# Mutating a minibinder against a Pseudomonas phage tail assembly chaperone

The target is a phage tail assembly chaperone from Pseudomonas.

Target sequence: ELASRQWLRERHRDEQDLGRPTTLTNELFTELLAYLQALRDWPQTEAFPDSLLRPAPPSWIDLYTQ

Starting minibinder: SKYHRRAMAAEANGASAKELQDFINELNGVIEDLASSIYKYSKMITKLEAMAKGGDGKILRRIAKLQRESDGMMAFLLELQDLVEFLEKLIAAQ

A model of the two together, with the target as the first chain:
């Protein structure tokens, strides 16, 4: 699941580099980046390793990952 | 991953609660090692980002490499947490 979300970030960047219409709007892309950054920071928080407190993906993420 | 296959085999073979707990302890150790590595990468990336203000291509390539490695470590960490949860449920079902 996480790998597909990381791939979605890379897809957006590739689409921008190729000058194609992007799959995600800039707003959704920003939310994706914030989520991935929060996950990277999570092991350094007092909440780690409690998976109930792990940053959650954006609510819309399943519309774009399969 | 090899851990995923081991978890599936443990279920299929009816592993004991002790065997399951030993496996969970092993996974938690790897999770801790991954968390430590991700933290180190985060600090290195922050320092390199400060140095890259002038657009140094060599530094930017190092940042990208560290980001890719950190992304991989995070993906693996989350897989292992899912396996720990799976194994805990197997123990609870006994």
């Amino acid at each position: 699941e996480l790998a597909s979300r990381q791939w979605l970030r890379e897809r957006h960047r590739d689409e921008q580099d190729l000058g194609r219409p992007t799959t995600l709007t800039n707003e959704l892309f920003t939310e994706l980046l914030a989520y991935l950054q929060a996950l990277r920071d999570w092991p350094q928080t007092e909440a780690f390793p409690d998976s109930l407190l792990r940053p959650a993906p954006p609510s819309w993420i399943d519309l774009y990952t399969q | 991953s090899k851990y995923h296959r081991r978890a599936m085999a443990a279920e299929a073979n009816g592993a004991s609660a002790k065997e399951l707990q030993d496996f969970i302890n092993e996974l938690n150790g790897v999770i801790e090692d991954l968390a430590s590595s991700i933290y180190k990468y985060s600090k290195m990336i922050t320092k390199l980002e400060a140095m890259a203000k002038g657009g140094d291509g060599k530094i930017l390539r190092r940042i990208a490499k560290l980001q890719r490695e950190s992304d991989g470590m995070m993906a693996f960490l989350l897989e292992l947490q899912d396996l720990v949860e799976f194994l805990e449920k197997l123990i609870a079902a006994q």

All structures and binding outcomes here are computed predictions, not measurements.

## The polar contacts and methionine of helix 3

With glutamate in place of the binder's Gln81 and glutamine in place of Glu85, the mutant is predicted to underperform the starting design, our incumbent. Gln81 rests against the target's Trp42 and hydrogen-bonds to its Arg54 and Pro49 backbone, while Glu85 hydrogen-bonds to its Ser51. The mutant cannot be placed reliably, perhaps because glutamate cannot donate a hydrogen bond to a backbone carbonyl.

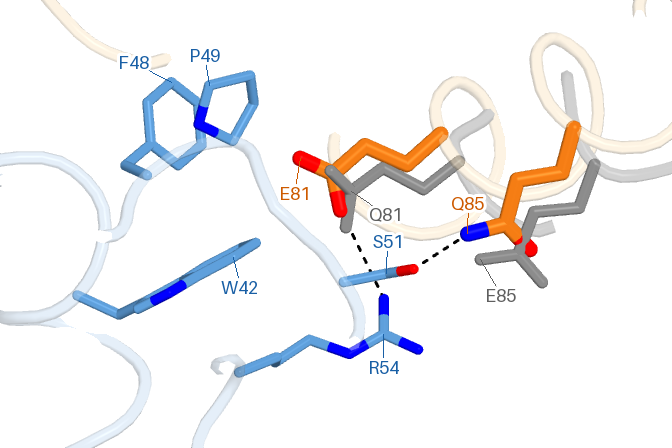
Glutamate at binder position 81 and glutamine at 85 near the target's Trp42, Pro49, Ser51 and Arg54, with old side chains gray, new ones orange and target residues blue. Here and below, any dashes link polar atoms that lie close in one sampled model; the text goes by what most predictions agree on, which may be fewer bonds.

Asparagine in place of Gln67, with serine in place of Met74, undermines the modelled interaction. Gln67 only grazes the target's Arg40, whereas Met74 nestles against its Leu2, Leu39 and Pro43. No convincing complex emerges. I suspect serine is too small and polar for that patch, though the mutations are not separated.

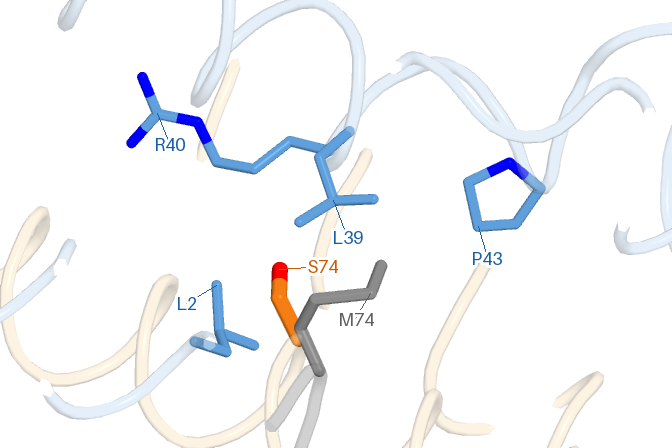
Serine at binder position 74, with the target's Leu2, Leu39, Arg40 and Pro43.

Carrying lysine in place of Ile31 and glutamate in place of Asp71, the binder forms a weaker predicted interaction than the incumbent. Ile31 touches the target's Phe48, and Asp71 forms salt bridges with its Arg9 and Arg40 and a backbone hydrogen bond to its Gln6. The mutant's position is uncertain; either a charge beside the aromatic ring or an overlong acid could be responsible.

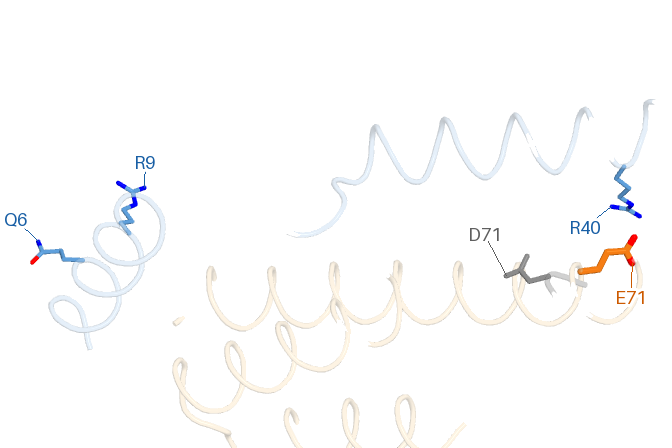
Glutamate at binder position 71, with the target's Gln6, Arg9 and Arg40.

Evaluating arginine in place of Gln81, with lysine in place of Glu85, suggests poorer binding. No dependable arrangement replaces the original hydrogen bonds to the target's Pro49, Ser51 and Arg54. Two new positive charges near Arg54 may well be repelled.

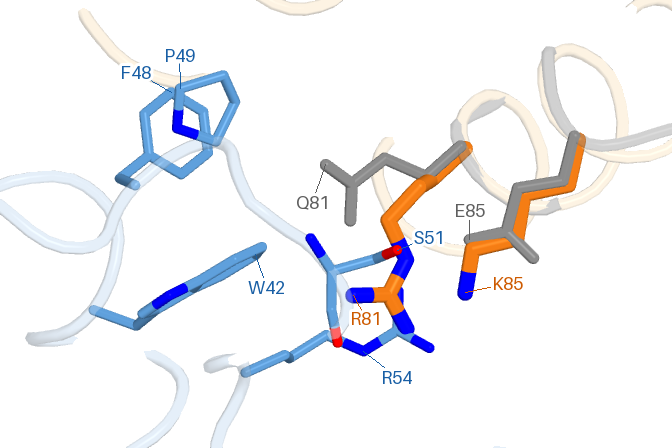
Arginine at binder position 81 and lysine at 85, overlaid on the earlier pose near the target's Trp42, Ser51 and Arg54.

For proline in place of Glu85, the prediction is essentially unaltered binding, and the incumbent stays. The hydrogen bond to the target's Ser51 disappears, while the binder's Asp82 gains a salt bridge to the target's Arg54. Glu85 therefore looks dispensable, which points toward position 81 in the earlier pairs without proving it.

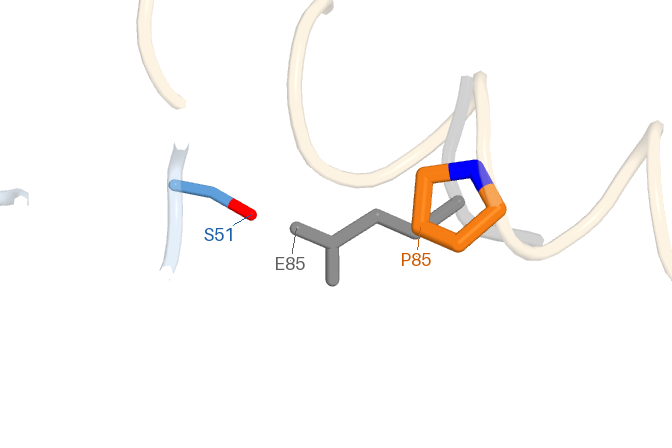
Proline at binder position 85, with the target's Ser51.

## Helix 2 and the hydrophobic centre

The mutant with lysine in place of Ser42 is predicted to outperform the incumbent by a wide margin, and replaces it. Serine makes no lasting contact, but lysine reaches the target's Asp41 for a salt bridge and lies against its Gln44. The binder shifts: its Ala35 and Ile38 settle onto the target's Pro49 and Phe48, respectively, while its Tyr39 leaves Gln44 and its Asp71 loses Arg9. The new charge pair plausibly anchors helix 2.

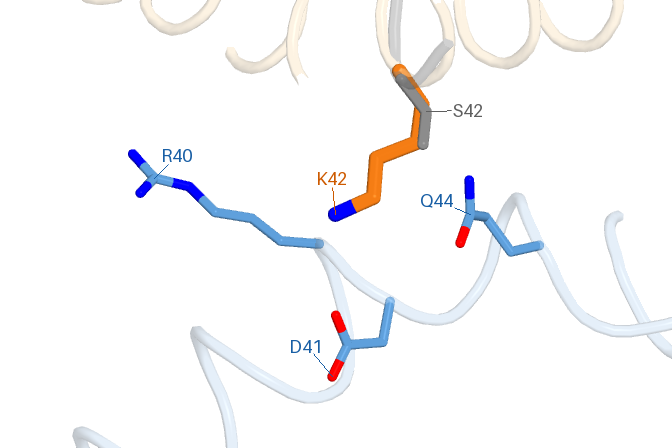
Lysine at binder position 42 near the target's Arg40, Asp41 and Gln44, with the old binder overlaid on the new pose.

With alanine in place of Phe76 and tyrosine in place of Leu78, the computed interaction is severely undermined. Leu78 sits against the target's Leu39 and Arg54, whereas Phe76 has no persistent target contact. The mutant finds no trustworthy placement. Tyrosine may crowd the interface here, or losing Phe76 may loosen the binder's own fold.

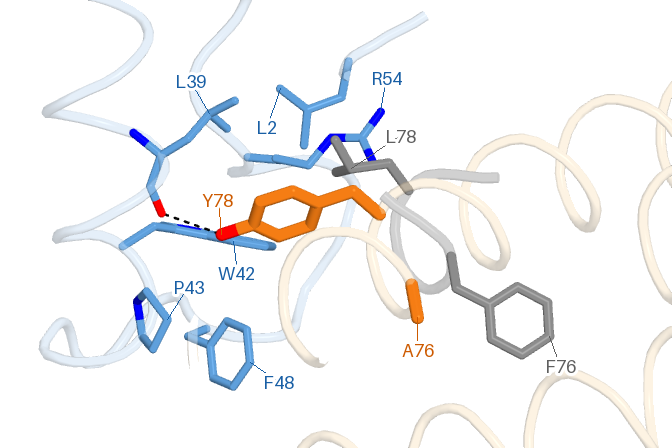
Alanine at binder position 76 and tyrosine at 78, with the target's Leu2, Leu39, Trp42 and Arg54.

Bearing phenylalanine in place of Ile31 and isoleucine in place of Met74, the binder is expected to hold the target far more weakly than the incumbent does. Ile31 now just brushes the target's Pro49, while Met74 fits against its Leu2, Trp42 and Pro43. The complex becomes ill defined. Branched isoleucine may lack methionine's flexible reach, although the added ring could also interfere.

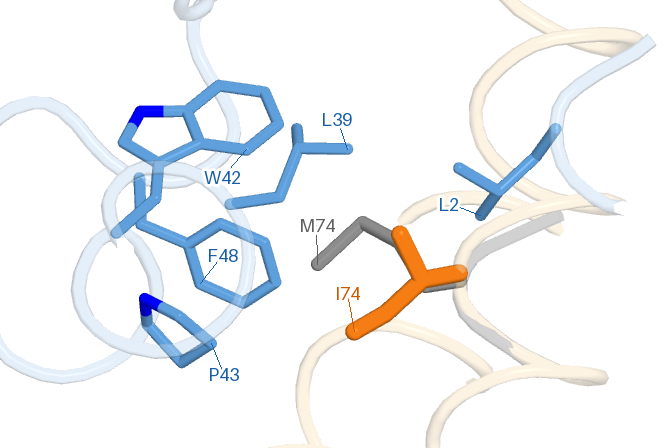
Isoleucine at binder position 74, overlaid on the earlier pose near the target's Leu2, Trp42 and Pro43.

Modelling leucine in place of Ile38 suggests poorer binding. Isoleucine rests on the target's Pro43 and Phe48, but leucine only skims its Pro43 and Gln44. The binder's Ala35 and Lys42 also lose their packing, though its Ile31 and Tyr39 regain theirs. In this background, the change of shape seems to unseat helix 2.

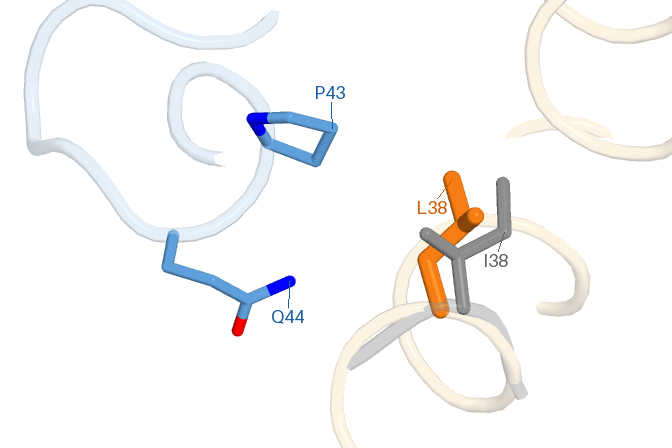
Leucine at binder position 38 near the target's Pro43 and Gln44, with the old binder overlaid on the new pose.

For tryptophan in place of Met74 and isoleucine in place of Leu77, the forecast is greatly impaired binding. Met74 occupies the target's Leu2, Trp42 and Pro43 patch, and Leu77 leans on its Phe48. No credible complex forms, possibly because tryptophan overfills the patch or isoleucine meets the ring poorly.

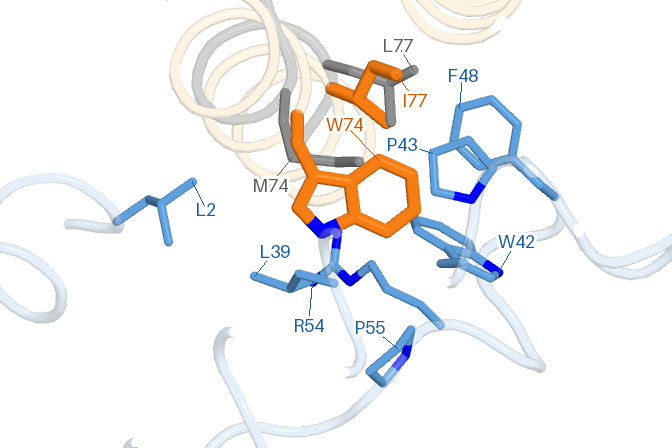
Tryptophan at binder position 74 and isoleucine at 77, overlaid on the earlier pose near the target's Leu2, Trp42, Pro43 and Phe48.

The mutant with phenylalanine in place of Leu78 falls far below the incumbent in predicted binding. Leucine's contacts with the target's Leu39 and Arg54 give way to an unresolved arrangement. This mutation stands alone, so a plain aromatic ring appears to suit the site badly in this background.

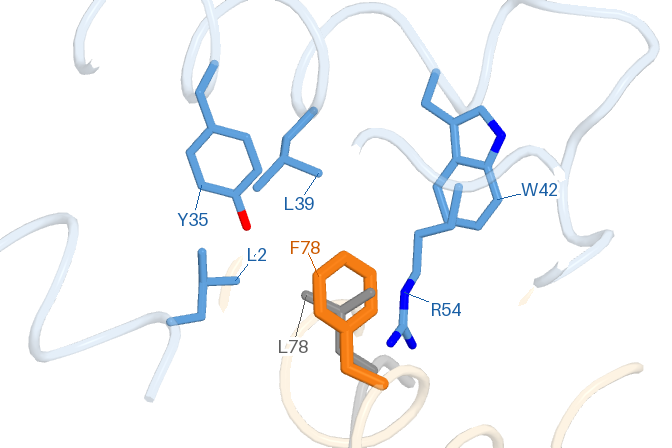
Phenylalanine at binder position 78, with the target's Leu2, Tyr35, Leu39 and Arg54.

## The flanks of helix 2 and the site around Arg54

Proline in place of Val30, with valine in place of Lys43, reinforces the predicted interaction, making this mutant the incumbent. Neither position touches the target consistently, before or after, and the only gain is the binder's Lys42 resting on the target's Pro43. The contacts do not really explain the result, and neither mutation can take the credit alone.

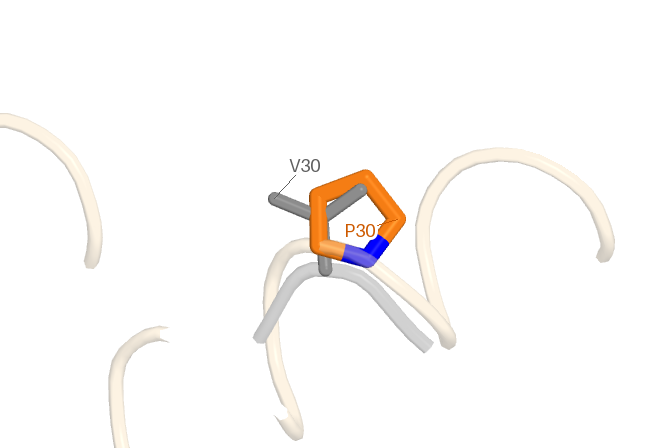
Proline at binder position 30, with no target residue close enough to draw.

Carrying phenylalanine in place of Tyr39 and tyrosine in place of Leu78, the binder makes a weaker modelled interaction than the incumbent. Tyr78 keeps leucine's contacts with the target's Leu2, Leu39 and Arg54 and adds hydrogen bonds to its Arg5 and Tyr35. Either ring at binder position 39 scarcely reaches the target's Pro43, and the binder's Lys42 slips off that proline. Removing the Tyr39 hydroxyl may be costly, but the contacts leave the decline largely unexplained.

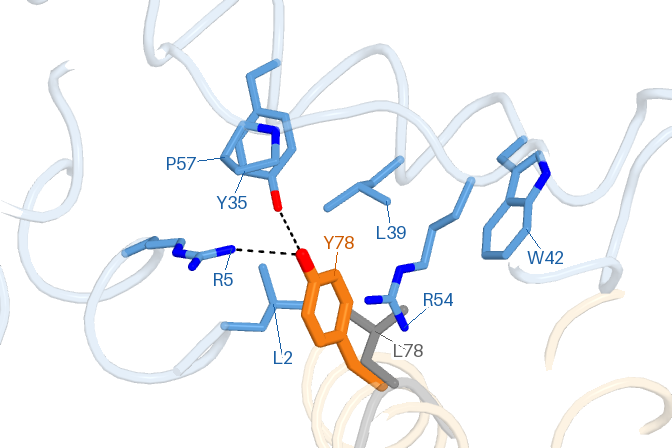
Tyrosine at binder position 78, with the target's Leu2, Arg5, Tyr35, Leu39 and Arg54.

Assessing leucine in place of Ile38 together with tyrosine in place of Leu78 suggests better binding, and this mutant becomes the incumbent. Leu38 now retains isoleucine's contacts with the target's Pro43 and Phe48. Tyr78 again adds hydrogen bonds to the target's Arg5 and Tyr35, which phenylalanine could not make, and the binder's Asp71 recovers its salt bridge to Arg9. Both mutations appeared in poorer mutants earlier, so their value seems to depend on each other or on the Pro30 and Val43 background.

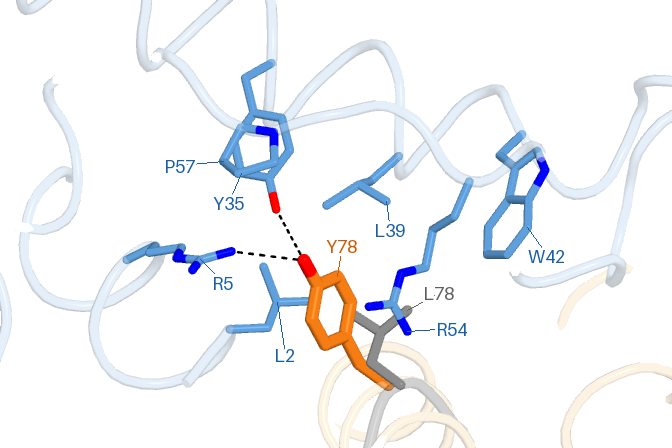
Tyrosine at binder position 78, shown among the target's Arg5, Tyr35, Leu39, Trp42 and Arg54.

## The surface around Pro43 and Phe48

For tryptophan in place of Leu38 and glutamine in place of Asp82, the computed result is sharply impaired binding. Leu38 lies on the target's Pro43 and Phe48, and Asp82 pairs with its Arg54. The mutant has no reliable docking position. Excess bulk, the missing negative charge or both could account for that.

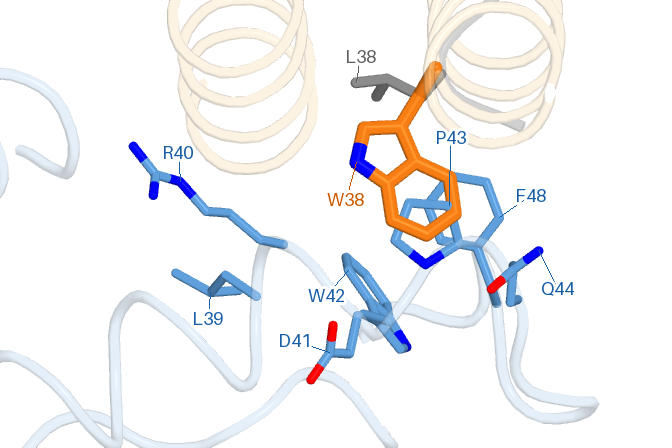
Tryptophan at binder position 38, overlaid on the earlier pose near the target's Trp42, Pro43 and Phe48.

The mutant with valine in place of Ala35 is predicted to underperform the incumbent badly. Alanine touches the target's Phe48 and Pro49, while valine keeps only Phe48, and the binder's Ala75 loses the target's Ala3. Two extra methyl groups apparently wedge the surfaces apart.

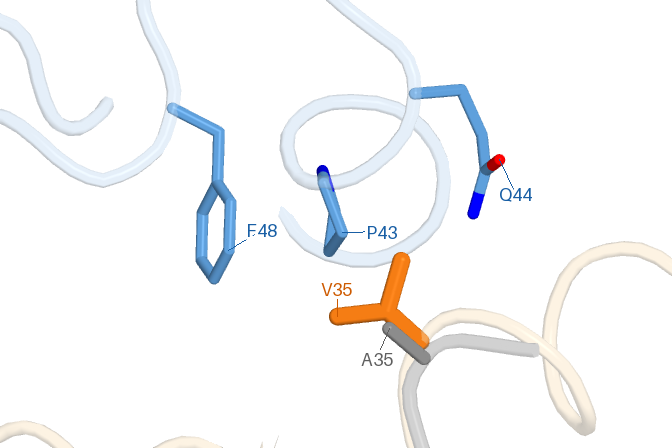
Valine at binder position 35 near the target's Pro43, Gln44 and Phe48, with the old binder overlaid on the new pose.

With proline in place of Ala35 and glutamate in place of Met74, the modelled interaction is heavily undermined. Ala35 normally meets the target's Phe48 and Pro49, and Met74 its Leu2, Trp42 and Pro43, but this mutant cannot be positioned with confidence. Proline may distort helix 2, and glutamate would bring a charge into a hydrophobic patch.

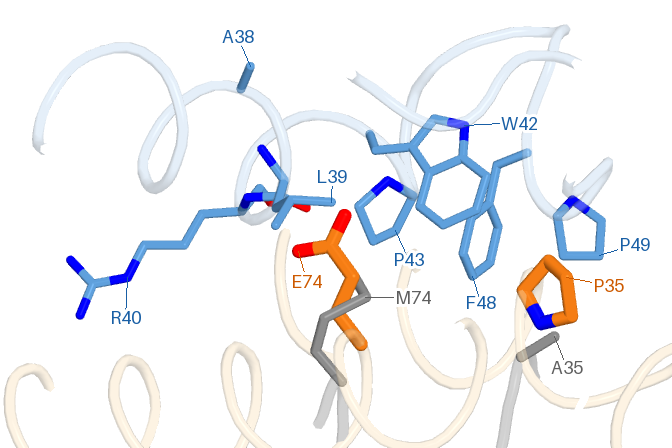
Proline at binder position 35 and glutamate at 74, overlaid on the earlier pose near the target's Trp42, Pro43, Phe48 and Pro49.

## What the target wants

The best design carries Pro30, Leu38, Lys42, Val43 and Tyr78. It is predicted to bind far better than the start, through a confidently modelled interface.

Final sequence: SKYHRRAMAAEANGASAKELQDFINELNGPIEDLASSLYKYKVMITKLEAMAKGGDGKILRRIAKLQRESDGMMAFLYELQDLVEFLEKLIAAQ

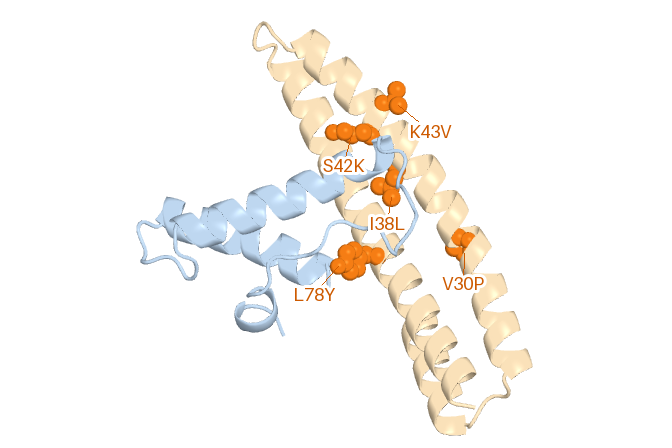
The final complex, with the target pale blue, the binder pale orange and side chains that differ from the start as orange spheres.

The predictions favor a closely fitted hydrophobic centre. The binder's small Ala35, medium-sized Leu38 and Leu77 cover the target's Phe48, while its flexible Met74 meets the target's Leu2, Trp42 and Pro43. At binder position 78, tyrosine can both pack and hydrogen-bond to the target's Arg5 and Tyr35, but it helps only in the mutant that also carries Leu38, Pro30 and Val43.

Around that centre, they favor complementary polar groups. The clearest single gain is the binder's Lys42 opposite the target's Asp41. The binder's Asp71 pairs with the target's Arg9 and Arg40, its Asp82 pairs with Arg54, and its neutral Gln81 hydrogen-bonds to Arg54 and the Pro49 backbone.

The predictions argue against valine at binder position 35 and, in the background tested, phenylalanine at 78. They also discourage replacing Met74, putting a charge at 81 or tryptophan at 38, though that evidence comes entirely from paired mutations.